The target is an ArnR1-like winged helix-turn-helix domain-containing protein from Euryarchaeota: MAELLESDRIKLEILKVLSNGKVYSFYLLSKLLKTNYNTIKKNCFFLELLGLVEIVKVEREESATGIPSYRIRITKKGLDVMNRIRRKLNLP

The starting binder is an antibody Fv: VH: QVQLVQSGAEVKKPGSSVKVSCKASGYTFDSEIIHWVRQAPGQGLEWMGEIAPGYGTTDYNQRFKGRVTITADESTSTAYMELSSLRSEDTAVYYCARTDSDGAGGFSIWGQGTLVTVSS VL: DIVMTQTPLSLSVTPGQPASISCRSSQSLEDSDGGFDPHWYLQKPGQSPQLLIYEVMIRASGVPDRFSGSGSGTDFTLKISRVEAEDVGVYYCMQTNVKTNTFGQGTKLEIK

Predicted structure:
Amino acid sequence: MAELLESDRIKLEILKVLSNGKVYSFYLLSKLLKTNYNTIKKNCFFLELLGLVEIVKVEREESATGIPSYRIRITKKGLDVMNRIRRKLNLP
Amino acid sequence: QVQLVQSGAEVKKPGSSVKVSCKASGYTFDSEIIHWVRQAPGQGLEWMGEIAPGYGTTDYNQRFKGRVTITADESTSTAYMELSSLRSEDTAVYYCARTDSDGAGGFSIWGQGTLVTVSS
Amino acid sequence: DIVMTQTPLSLSVTPGQPASISCRSSQSLEDSDGGFDPHWYLQKPGQSPQLLIYEVMIRASGVPDRFSGSGSGTDFTLKISRVEAEDVGVYYCMQTNVKTNTFGQGTKLEIK
């Protein structure tokens, strides 16, 4: 798993941004990574399938438009995997 | 409830600068992009730029050629747009707007607008 | 520079009749550097703009189902199946990519 992620630039960049433990939206990630929204969404759901992130659907009362919204944060497993990859690749 | 509340109308002379504020409430300020849009009298909407609060990342419409500076203050949940070297053509209503994450870049929340009048 | 061209720039519609507004992008297709599908806004007289449709065809919350969007590539359309008096205002399409956003010129809708 970690070895496959080492070669997946988009997934690595997502995990790198999420490594501060903050909660993000898909749109914010899209802007920060200069990557298409649907590409970000697809990769984030894949990372959730791997247990590396948690995606929560925001309830209507928290959504300004009543449109369902997603929030994403890194899991403990995701942090452990990212830290292992950072050490292997000598990244900060 | 999510709100964007802007500073009041201003009257400015050519060659001066204006700084409009946009105070956000009802959500986590760092979680969404703030955009600035202007509308000259009788004209359409013109996107000026954007900021990712907390990260300082900005993008600007090249038509303003470095005259616009967008900043954010996390401690007050306030975004700012400063337009320098004002001209009479800069007379407009200035809006801040926020995206909703699942709106894929749609501006779902708008401030009330700030009229800036540039006259000699 | 991306240019969004709306047609018509003005239209006058009898209440209950349909209306259609076209938006054309100067760039042919969204590519991997993050172009987004266009969004539609309505600005009613004296008000801030409001999001009407996002991602070509998805209605924002509270938007009546008489509004619909469609299109692909460079050509997009907003349709109102039955125009009502409350629909008066100026309609804007907007294209979003990862660096910039561009509005069309606007289409003023009036009641005849």

Numbering runs sequentially along each chain, with no antibody scheme applied. All structures here are computed models, and the binding outcomes are predictions drawn from them, not measurements.

The site centres on a target helix carrying Tyr27, Leu28, Lys31 and Leu32. At the start, heavy-chain Ile33 lies against this helix and heavy-chain Tyr55 reaches target Tyr24. Heavy-chain Glu32, Glu50 and Asp59 form salt bridges with target Arg71, Lys31 and Lys34, respectively. CDR-H3 spans target Ser25, Tyr27, Tyr37 and the stretch from Ser63 to Arg71, while the CDR-L3 backbone hydrogen-bonds to target Lys31. Each mutant is made from, and compared with, the best binder so far, called the working design.

## Mutant 1: heavy-chain G103M

With heavy-chain G103M in place, the binder is predicted to far outperform the starting design. Neither glycine nor methionine holds a steady target contact at this CDR-H3 position, but the pose shifts. Heavy-chain Ser101 gains a hydrogen bond to target Ser25 and packing against Tyr27, and heavy-chain Asp102 pairs with target Arg60. The losses include the salt bridge from heavy-chain Glu32 to target Arg71. Replacing a flexible glycine may favor a loop shape that presents its neighbours better. This becomes the working design.

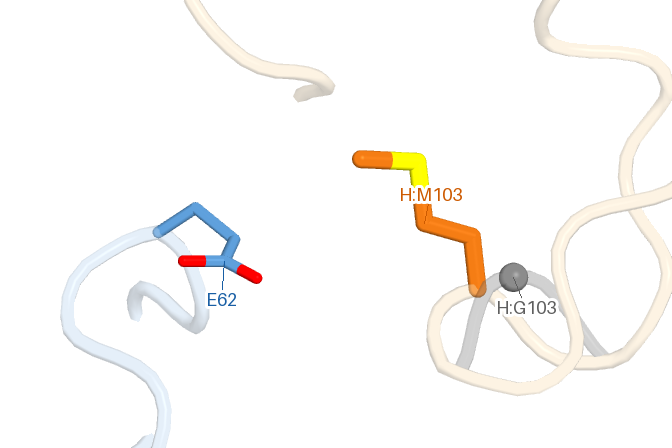
Heavy-chain G103M near target Glu62, with the old binder laid onto the new pose, the old side chain gray, the new one orange and the target blue. Here and below, any dashes link polar atoms that lie close in one sampled model; only those that persist from model to model count as bonds in the text.

## Mutant 2: heavy-chain S31N and T99A, light-chain G35D

Set against the working design, this triple mutant has inferior predicted binding. In CDR-H1, Asn31 loses serine's faint contact with target Leu28. Heavy-chain Ala99 still rests on target Tyr27, and Asp35 in CDR-L1 only grazes target Asn38. Some contacts form elsewhere, but heavy-chain Asp30 loses its salt bridge to target Lys22. That loss may matter, though no single substitution can be blamed.

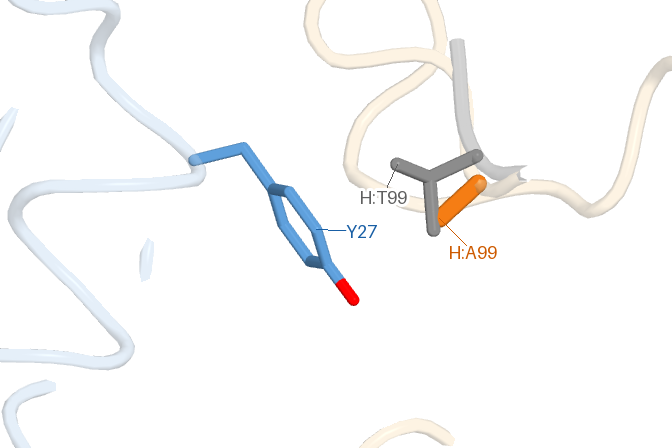
Heavy-chain T99A beside target Tyr27, with the old binder laid onto the new pose.

## Mutant 3: heavy-chain T99Y

Heavy-chain T99Y yields a binder expected to grip the target far less firmly. Threonine at this CDR-H3 position sits against target Tyr27, whereas the tyrosine mutant cannot be placed reliably on the target. A plausible reading is that the space fits a small side chain but not a second aromatic ring. Threonine stays.

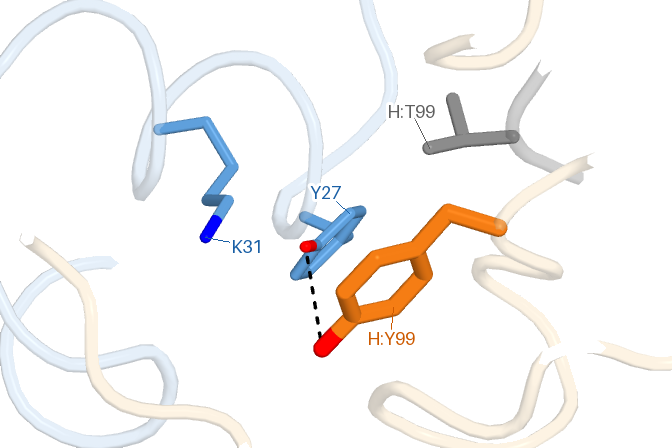
Heavy-chain T99Y with target Tyr27 and Lys31.

## Mutant 4: heavy-chain A104L

The heavy-chain A104L form is predicted to hold the target more tightly. Alanine in CDR-H3 only brushes target Tyr27, while leucine reaches the ring of target Tyr37. Heavy-chain Asp102 also gains packing with target Ser69, although heavy-chain Tyr55 loses its packing with target Tyr24. The longer hydrophobic side chain probably covers aromatic surface that alanine leaves exposed. A104L is carried forward.

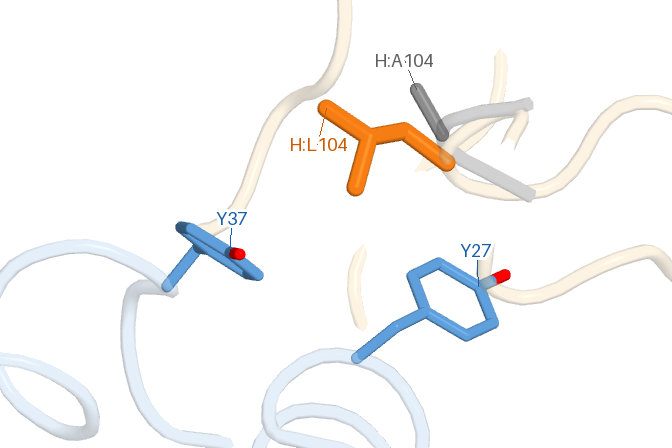
Heavy-chain A104L with target Tyr27 and Tyr37.

## Mutant 5: heavy-chain T57Q

Heavy-chain T57Q is expected to leave binding about as it is. This CDR-H2 threonine skims target Leu32 and Lys34. Glutamine leans on Leu32 and hydrogen-bonds to the backbone of target Lys31 and Leu32. Those bonds may only repay the cost of ordering and desolvating a long polar side chain. The working design is unchanged.

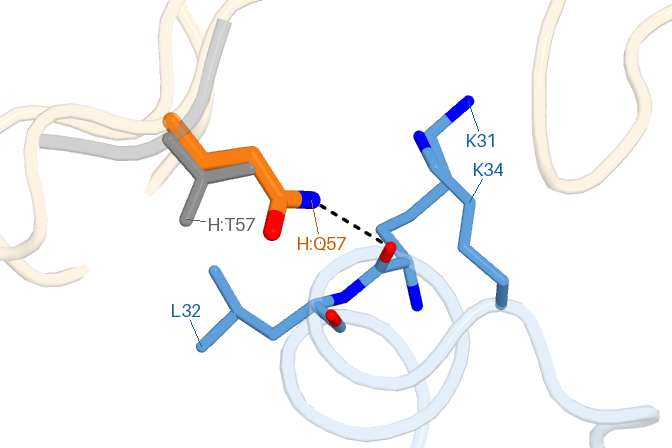
Heavy-chain T57Q with target Lys31, Leu32 and Lys34.

## Mutant 6: heavy-chain G105S, light-chain G34A and N101D

As a result of these substitutions, much of the predicted affinity is lost. The original residues, in CDR-H3, CDR-L1 and CDR-L3, lightly touch target Tyr27, Asn36 and Lys31, respectively. The mutant has no dependable pose to inspect. Replacing two glycines could crowd or reshape the loops, but their effects cannot be separated here from that of the added charge.

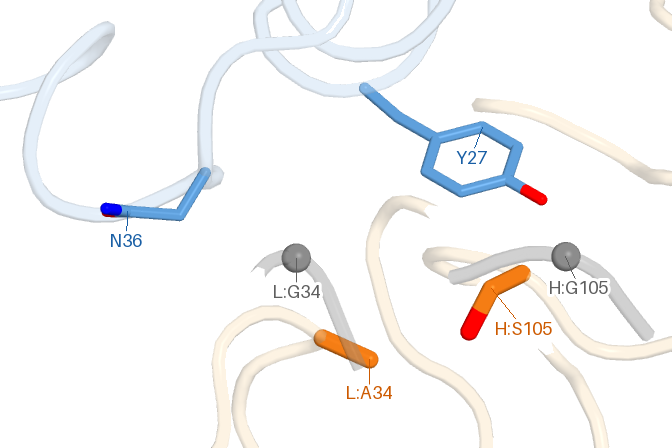
Heavy-chain G105S and light-chain G34A with target Tyr27 and Asn36.

## Mutant 7: light-chain V98I

With light-chain V98I in place, the modelled binder underperforms the working design. Valine in CDR-L3 lies against target Lys34. Isoleucine keeps that contact, adds target Thr35 and makes a backbone hydrogen bond to target Lys31. The contacts do not explain the decline, and valine is retained.

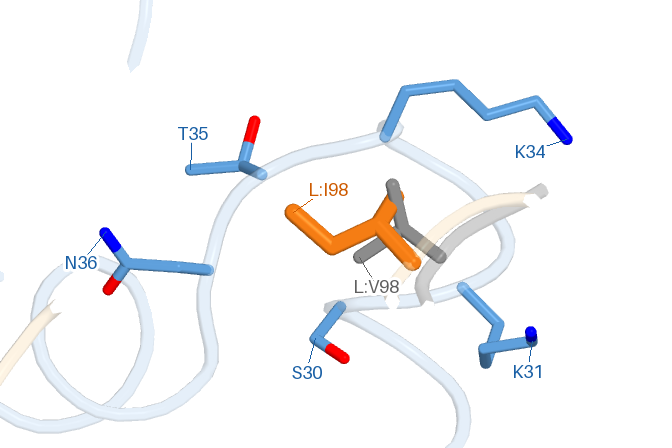
Light-chain V98I with target Lys31, Lys34, Thr35 and their neighbours.

## Mutant 8: heavy-chain D30E, S31Y and G54L

Compared with the working design, this combination shows far inferior computed binding. In CDR-H1, Glu30 gives up aspartate's salt bridge to target Lys22, and Tyr31 settles against target Val23. In CDR-H2, Leu54 presses on target Lys22 and Tyr24, where glycine made little contact. The added bulk may disrupt the charge pair without making up for it, though the substitutions are not separated.

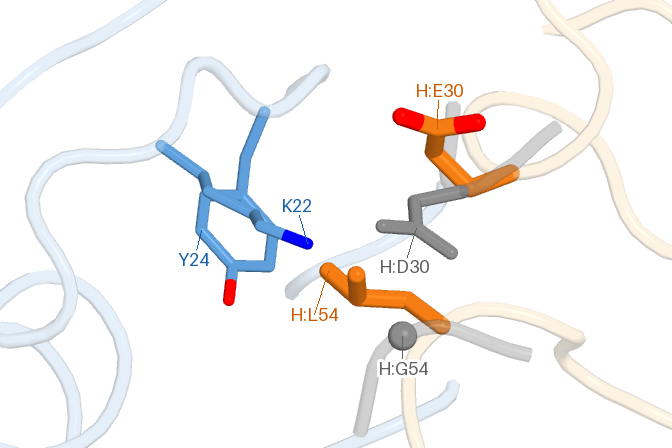
Heavy-chain D30E and G54L with target Lys22 and Tyr24.

## Mutant 9: heavy-chain Y55R and G105A, light-chain I58T

These substitutions yield a binder with a much weaker predicted grip. Beforehand, heavy-chain Tyr55 covers target Val17 and Leu32, heavy-chain Gly105 just meets target Tyr27, and light-chain Ile58 contacts target Ile67. Afterwards, no convincing pose emerges. Two hydrophobic contacts receive more polar residues and a loop loses a glycine, and any of these could be responsible.

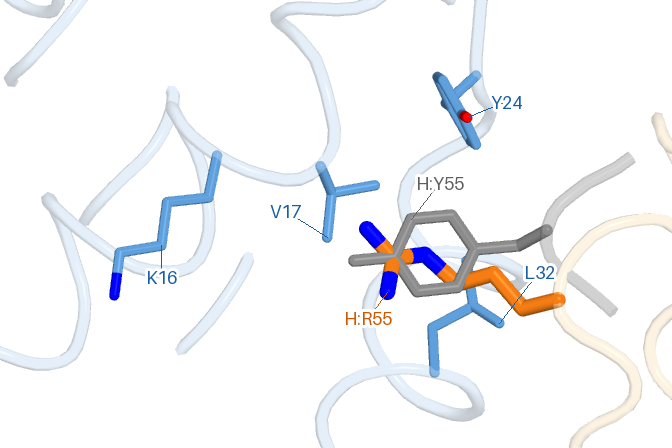
Heavy-chain Y55R with target Lys16, Val17, Tyr24 and Leu32.

## Mutant 10: light-chain N97S

The light-chain N97S form is predicted to bind about as tightly as the working design. Both residues hydrogen-bond to target Lys31 through the CDR-L3 backbone, which probably explains why this side-chain swap matters little. Asparagine stays.

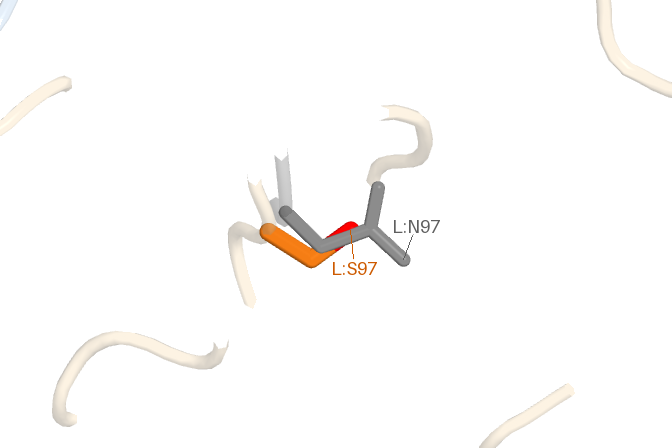
Light-chain N97S, with no target residue close enough to be drawn.

## Mutant 11: heavy-chain E50R

Heavy-chain E50R is expected to weaken binding greatly. This CDR-H2 glutamate forms a salt bridge with target Lys31, and the arginine mutant finds no reliable pose. Reversing the charge likely turns attraction into repulsion while adding bulk at the centre of the site.

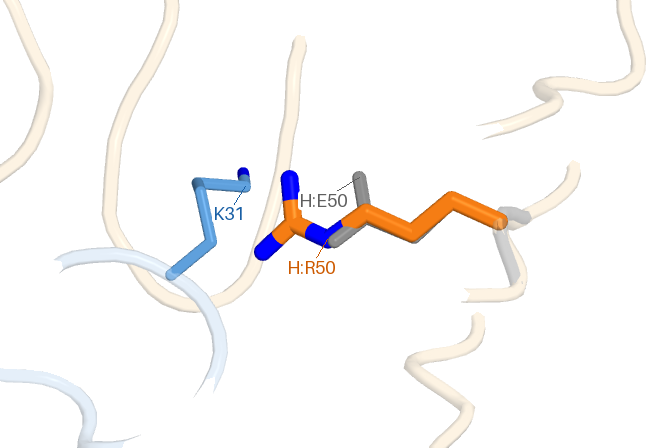
Heavy-chain E50R near target Lys31, with the mutant laid onto the earlier pose.

## Mutant 12: heavy-chain T57I and G105I, light-chain I58R

With these substitutions, computed affinity falls sharply. Heavy-chain Ile57 and Ile105 replace glancing contacts with packing against target Leu32 and Thr65, respectively, but light-chain Arg58 loses isoleucine's hold on target Ile67. The pose shifts, breaking the bridge from heavy-chain Asp30 to target Lys22 and moving heavy-chain Tyr55 from target Val17 and Leu32 to Tyr24. The new contacts apparently fail to compensate, and which substitution drives the shift is unresolved.

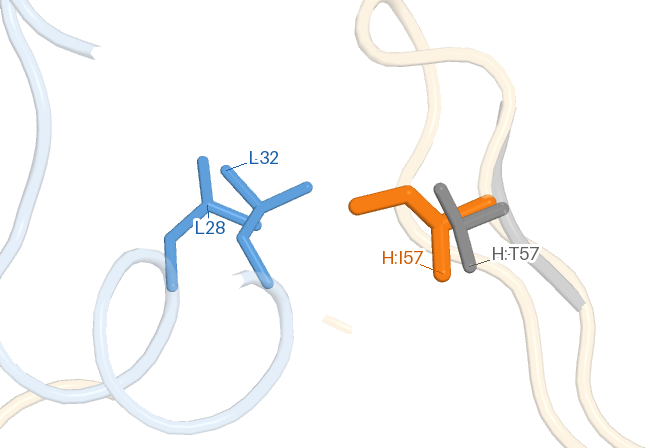
Heavy-chain T57I with target Leu28 and Leu32, the old binder laid onto the new pose.

## Mutant 13: heavy-chain A52L

With heavy-chain A52L in place, the binder roughly matches the working design in predicted strength. Alanine in CDR-H2 scarcely reaches target Leu28 and Leu32, while leucine nestles against both. The chemistry suits this hydrophobic patch, but the extra packing brings no clear gain, so A52L is not kept.

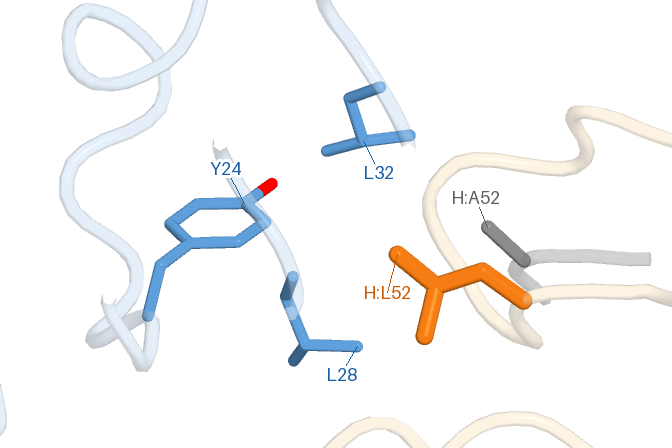
Heavy-chain A52L with target Tyr24, Leu28 and Leu32.

## Mutant 14: heavy-chain G105S

When heavy-chain G105S alone is set against the working design, its predicted binding is far inferior. Glycine makes only marginal contact with target Tyr27, yet serine leaves the complex without a trustworthy pose. CDR-H3 may need glycine's backbone freedom here, or lack room for a side chain. This substitution could account for mutant 6 by itself, and losing the same glycine may contribute in mutants 9 and 12.

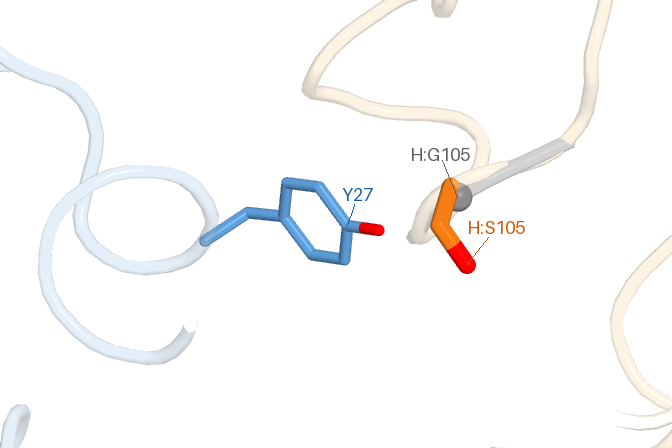
Heavy-chain G105S near target Tyr27, with the mutant laid onto the earlier pose.

## Mutant 15: heavy-chain I33V, A52I and T57Q

Together, these substitutions yield a binder predicted to grip more firmly. Heavy-chain Val33 keeps the contact with target Lys31 but lets go of Leu28. Heavy-chain Ile52 fits against target Lys31 and Leu32, and heavy-chain Gln57 bonds to the backbone of the former and rests on the latter. Heavy-chain Tyr55 leaves target Val17 to pack and hydrogen-bond with Tyr24.

Since T57Q alone changes little, the gain probably needs at least one of the other substitutions. Trimming one side chain may let the enlarged one fit, but neither is tested alone. All three enter the working design.

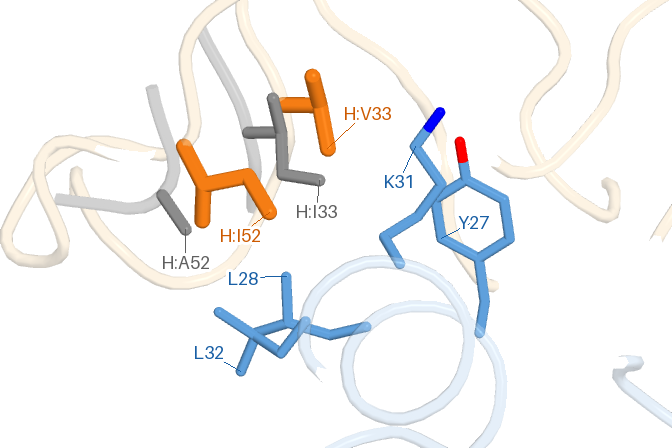
Heavy-chain I33V and A52I with target Tyr27, Leu28, Lys31 and Leu32.

## Mutant 16: heavy-chain D30L

The heavy-chain D30L form is computed to hold the target far less tightly. Aspartate pairs with target Lys22, whereas leucine makes no lasting contact. Heavy-chain Val33 also slips off target Lys31, while heavy-chain Ile52 picks up target Leu28. The missing salt bridge is the likeliest cause, consistent with its loss in mutants 2, 8 and 12.

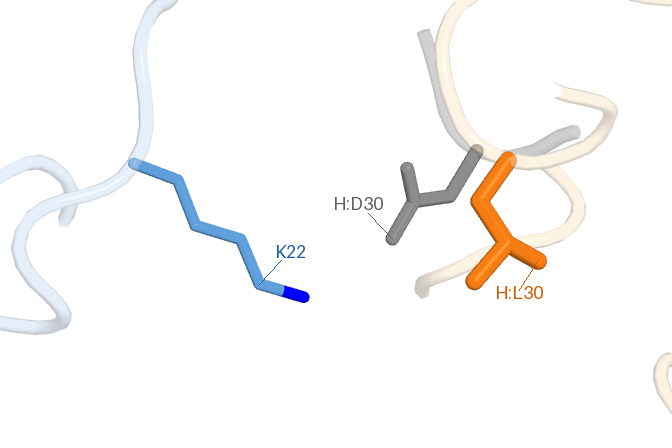
Heavy-chain D30L with target Lys22.

## Mutant 17: heavy-chain S101N

Heavy-chain S101N is expected to weaken binding severely. Asparagine preserves the CDR-H3 contact with target Tyr27 but loses serine's hydrogen bond to target Ser25. Heavy-chain Val33 and Ile52 change contacts as in mutant 16. Although both side chains are polar, the longer amide probably cannot reproduce the geometry of the short hydroxyl.

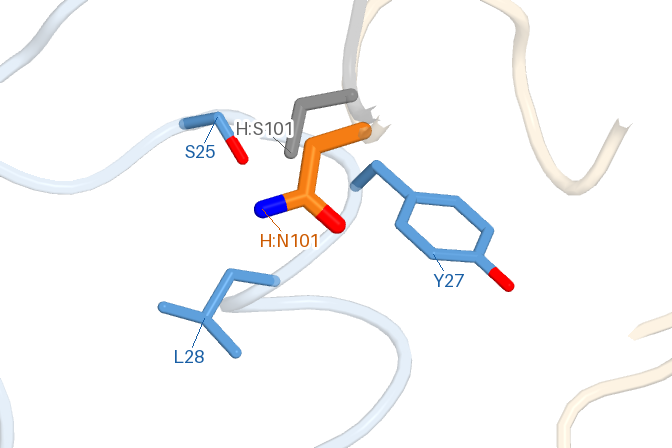
Heavy-chain S101N with target Ser25, Tyr27 and Leu28.

## Mutant 18: heavy-chain D100E and L104V, light-chain G34Y

As a result of this combination, a great deal of predicted affinity is lost. Heavy-chain position 100 has no steady target contact with either acid, and heavy-chain Val104 surrenders leucine's packing with target Tyr37 and Ile67. Light-chain Tyr34, replacing a glycine that grazed target Asn36, spreads over target Tyr27, Ser30, Lys31 and Tyr37. Meanwhile, heavy-chain Ser101 and light-chain Phe36 lose their packing with target Tyr27. The new ring may displace better contacts, the shorter valine may leave a gap, or both.

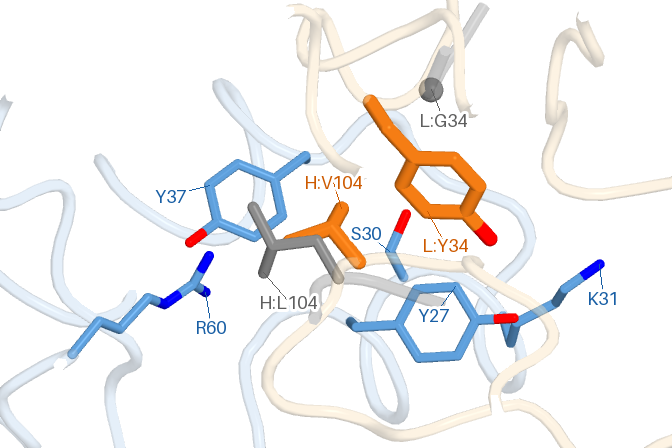
Light-chain G34Y and heavy-chain L104V with target Tyr27, Ser30, Lys31, Tyr37 and Arg60, the old binder laid onto the new pose.

## The resulting design

The best design overall is mutant 15, which carries heavy-chain I33V, A52I, T57Q, G103M and A104L and is predicted to bind far better than the start: VH: QVQLVQSGAEVKKPGSSVKVSCKASGYTFDSEVIHWVRQAPGQGLEWMGEIIPGYGQTDYNQRFKGRVTITADESTSTAYMELSSLRSEDTAVYYCARTDSDMLGGFSIWGQGTLVTVSS VL: DIVMTQTPLSLSVTPGQPASISCRSSQSLEDSDGGFDPHWYLQKPGQSPQLLIYEVMIRASGVPDRFSGSGSGTDFTLKISRVEAEDVGVYYCMQTNVKTNTFGQGTKLEIK

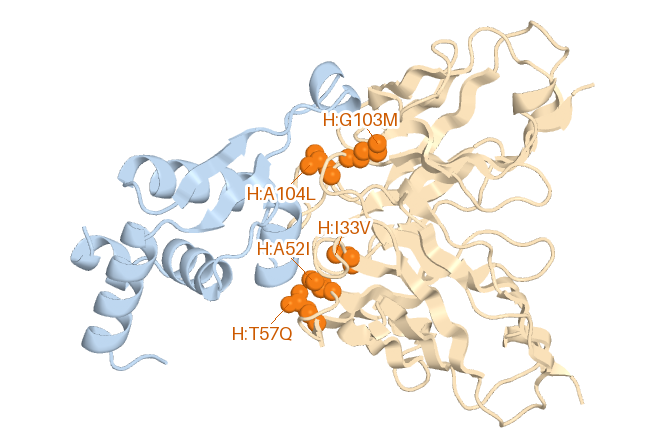
The final complex, with the target pale blue, the binder pale orange and side chains that differ from the start as orange spheres.

## What this target wants

The predictions favor acidic side chains facing the target's lysines. Heavy-chain Asp30 pairs with target Lys22 and heavy-chain Glu50 with target Lys31, and single substitutions support both. The final model also pairs heavy-chain Asp59 and Asp102 with target Lys34 and Arg71, though neither is tested.

In heavy-chain CDR-H3, they favor a compact Thr99 against target Tyr27, the Ser101 hydroxyl for target Ser25, and Leu104 long enough to reach target Tyr37 and Ile67. Heavy-chain Met103 and Gly105 appear to act through loop shape, so each glycine needs judging separately.

Around target Lys31 and Leu32, the favored set is heavy-chain Val33, Ile52 and Gln57 together, with aromatic Tyr55 extending to target Tyr24. Light-chain Phe36, Ile58 and Val98 supply nonpolar contacts with target Tyr27, Ile67 and Lys34, respectively.

The predictions argue against removing or reversing the tested acids, putting an aromatic ring at heavy-chain position 99, lengthening heavy-chain Ser101 or light-chain Val98, and replacing heavy-chain Gly105. Added contacts alone are a poor guide to predicted binding, especially when they cost an existing salt bridge or well-fitted packing.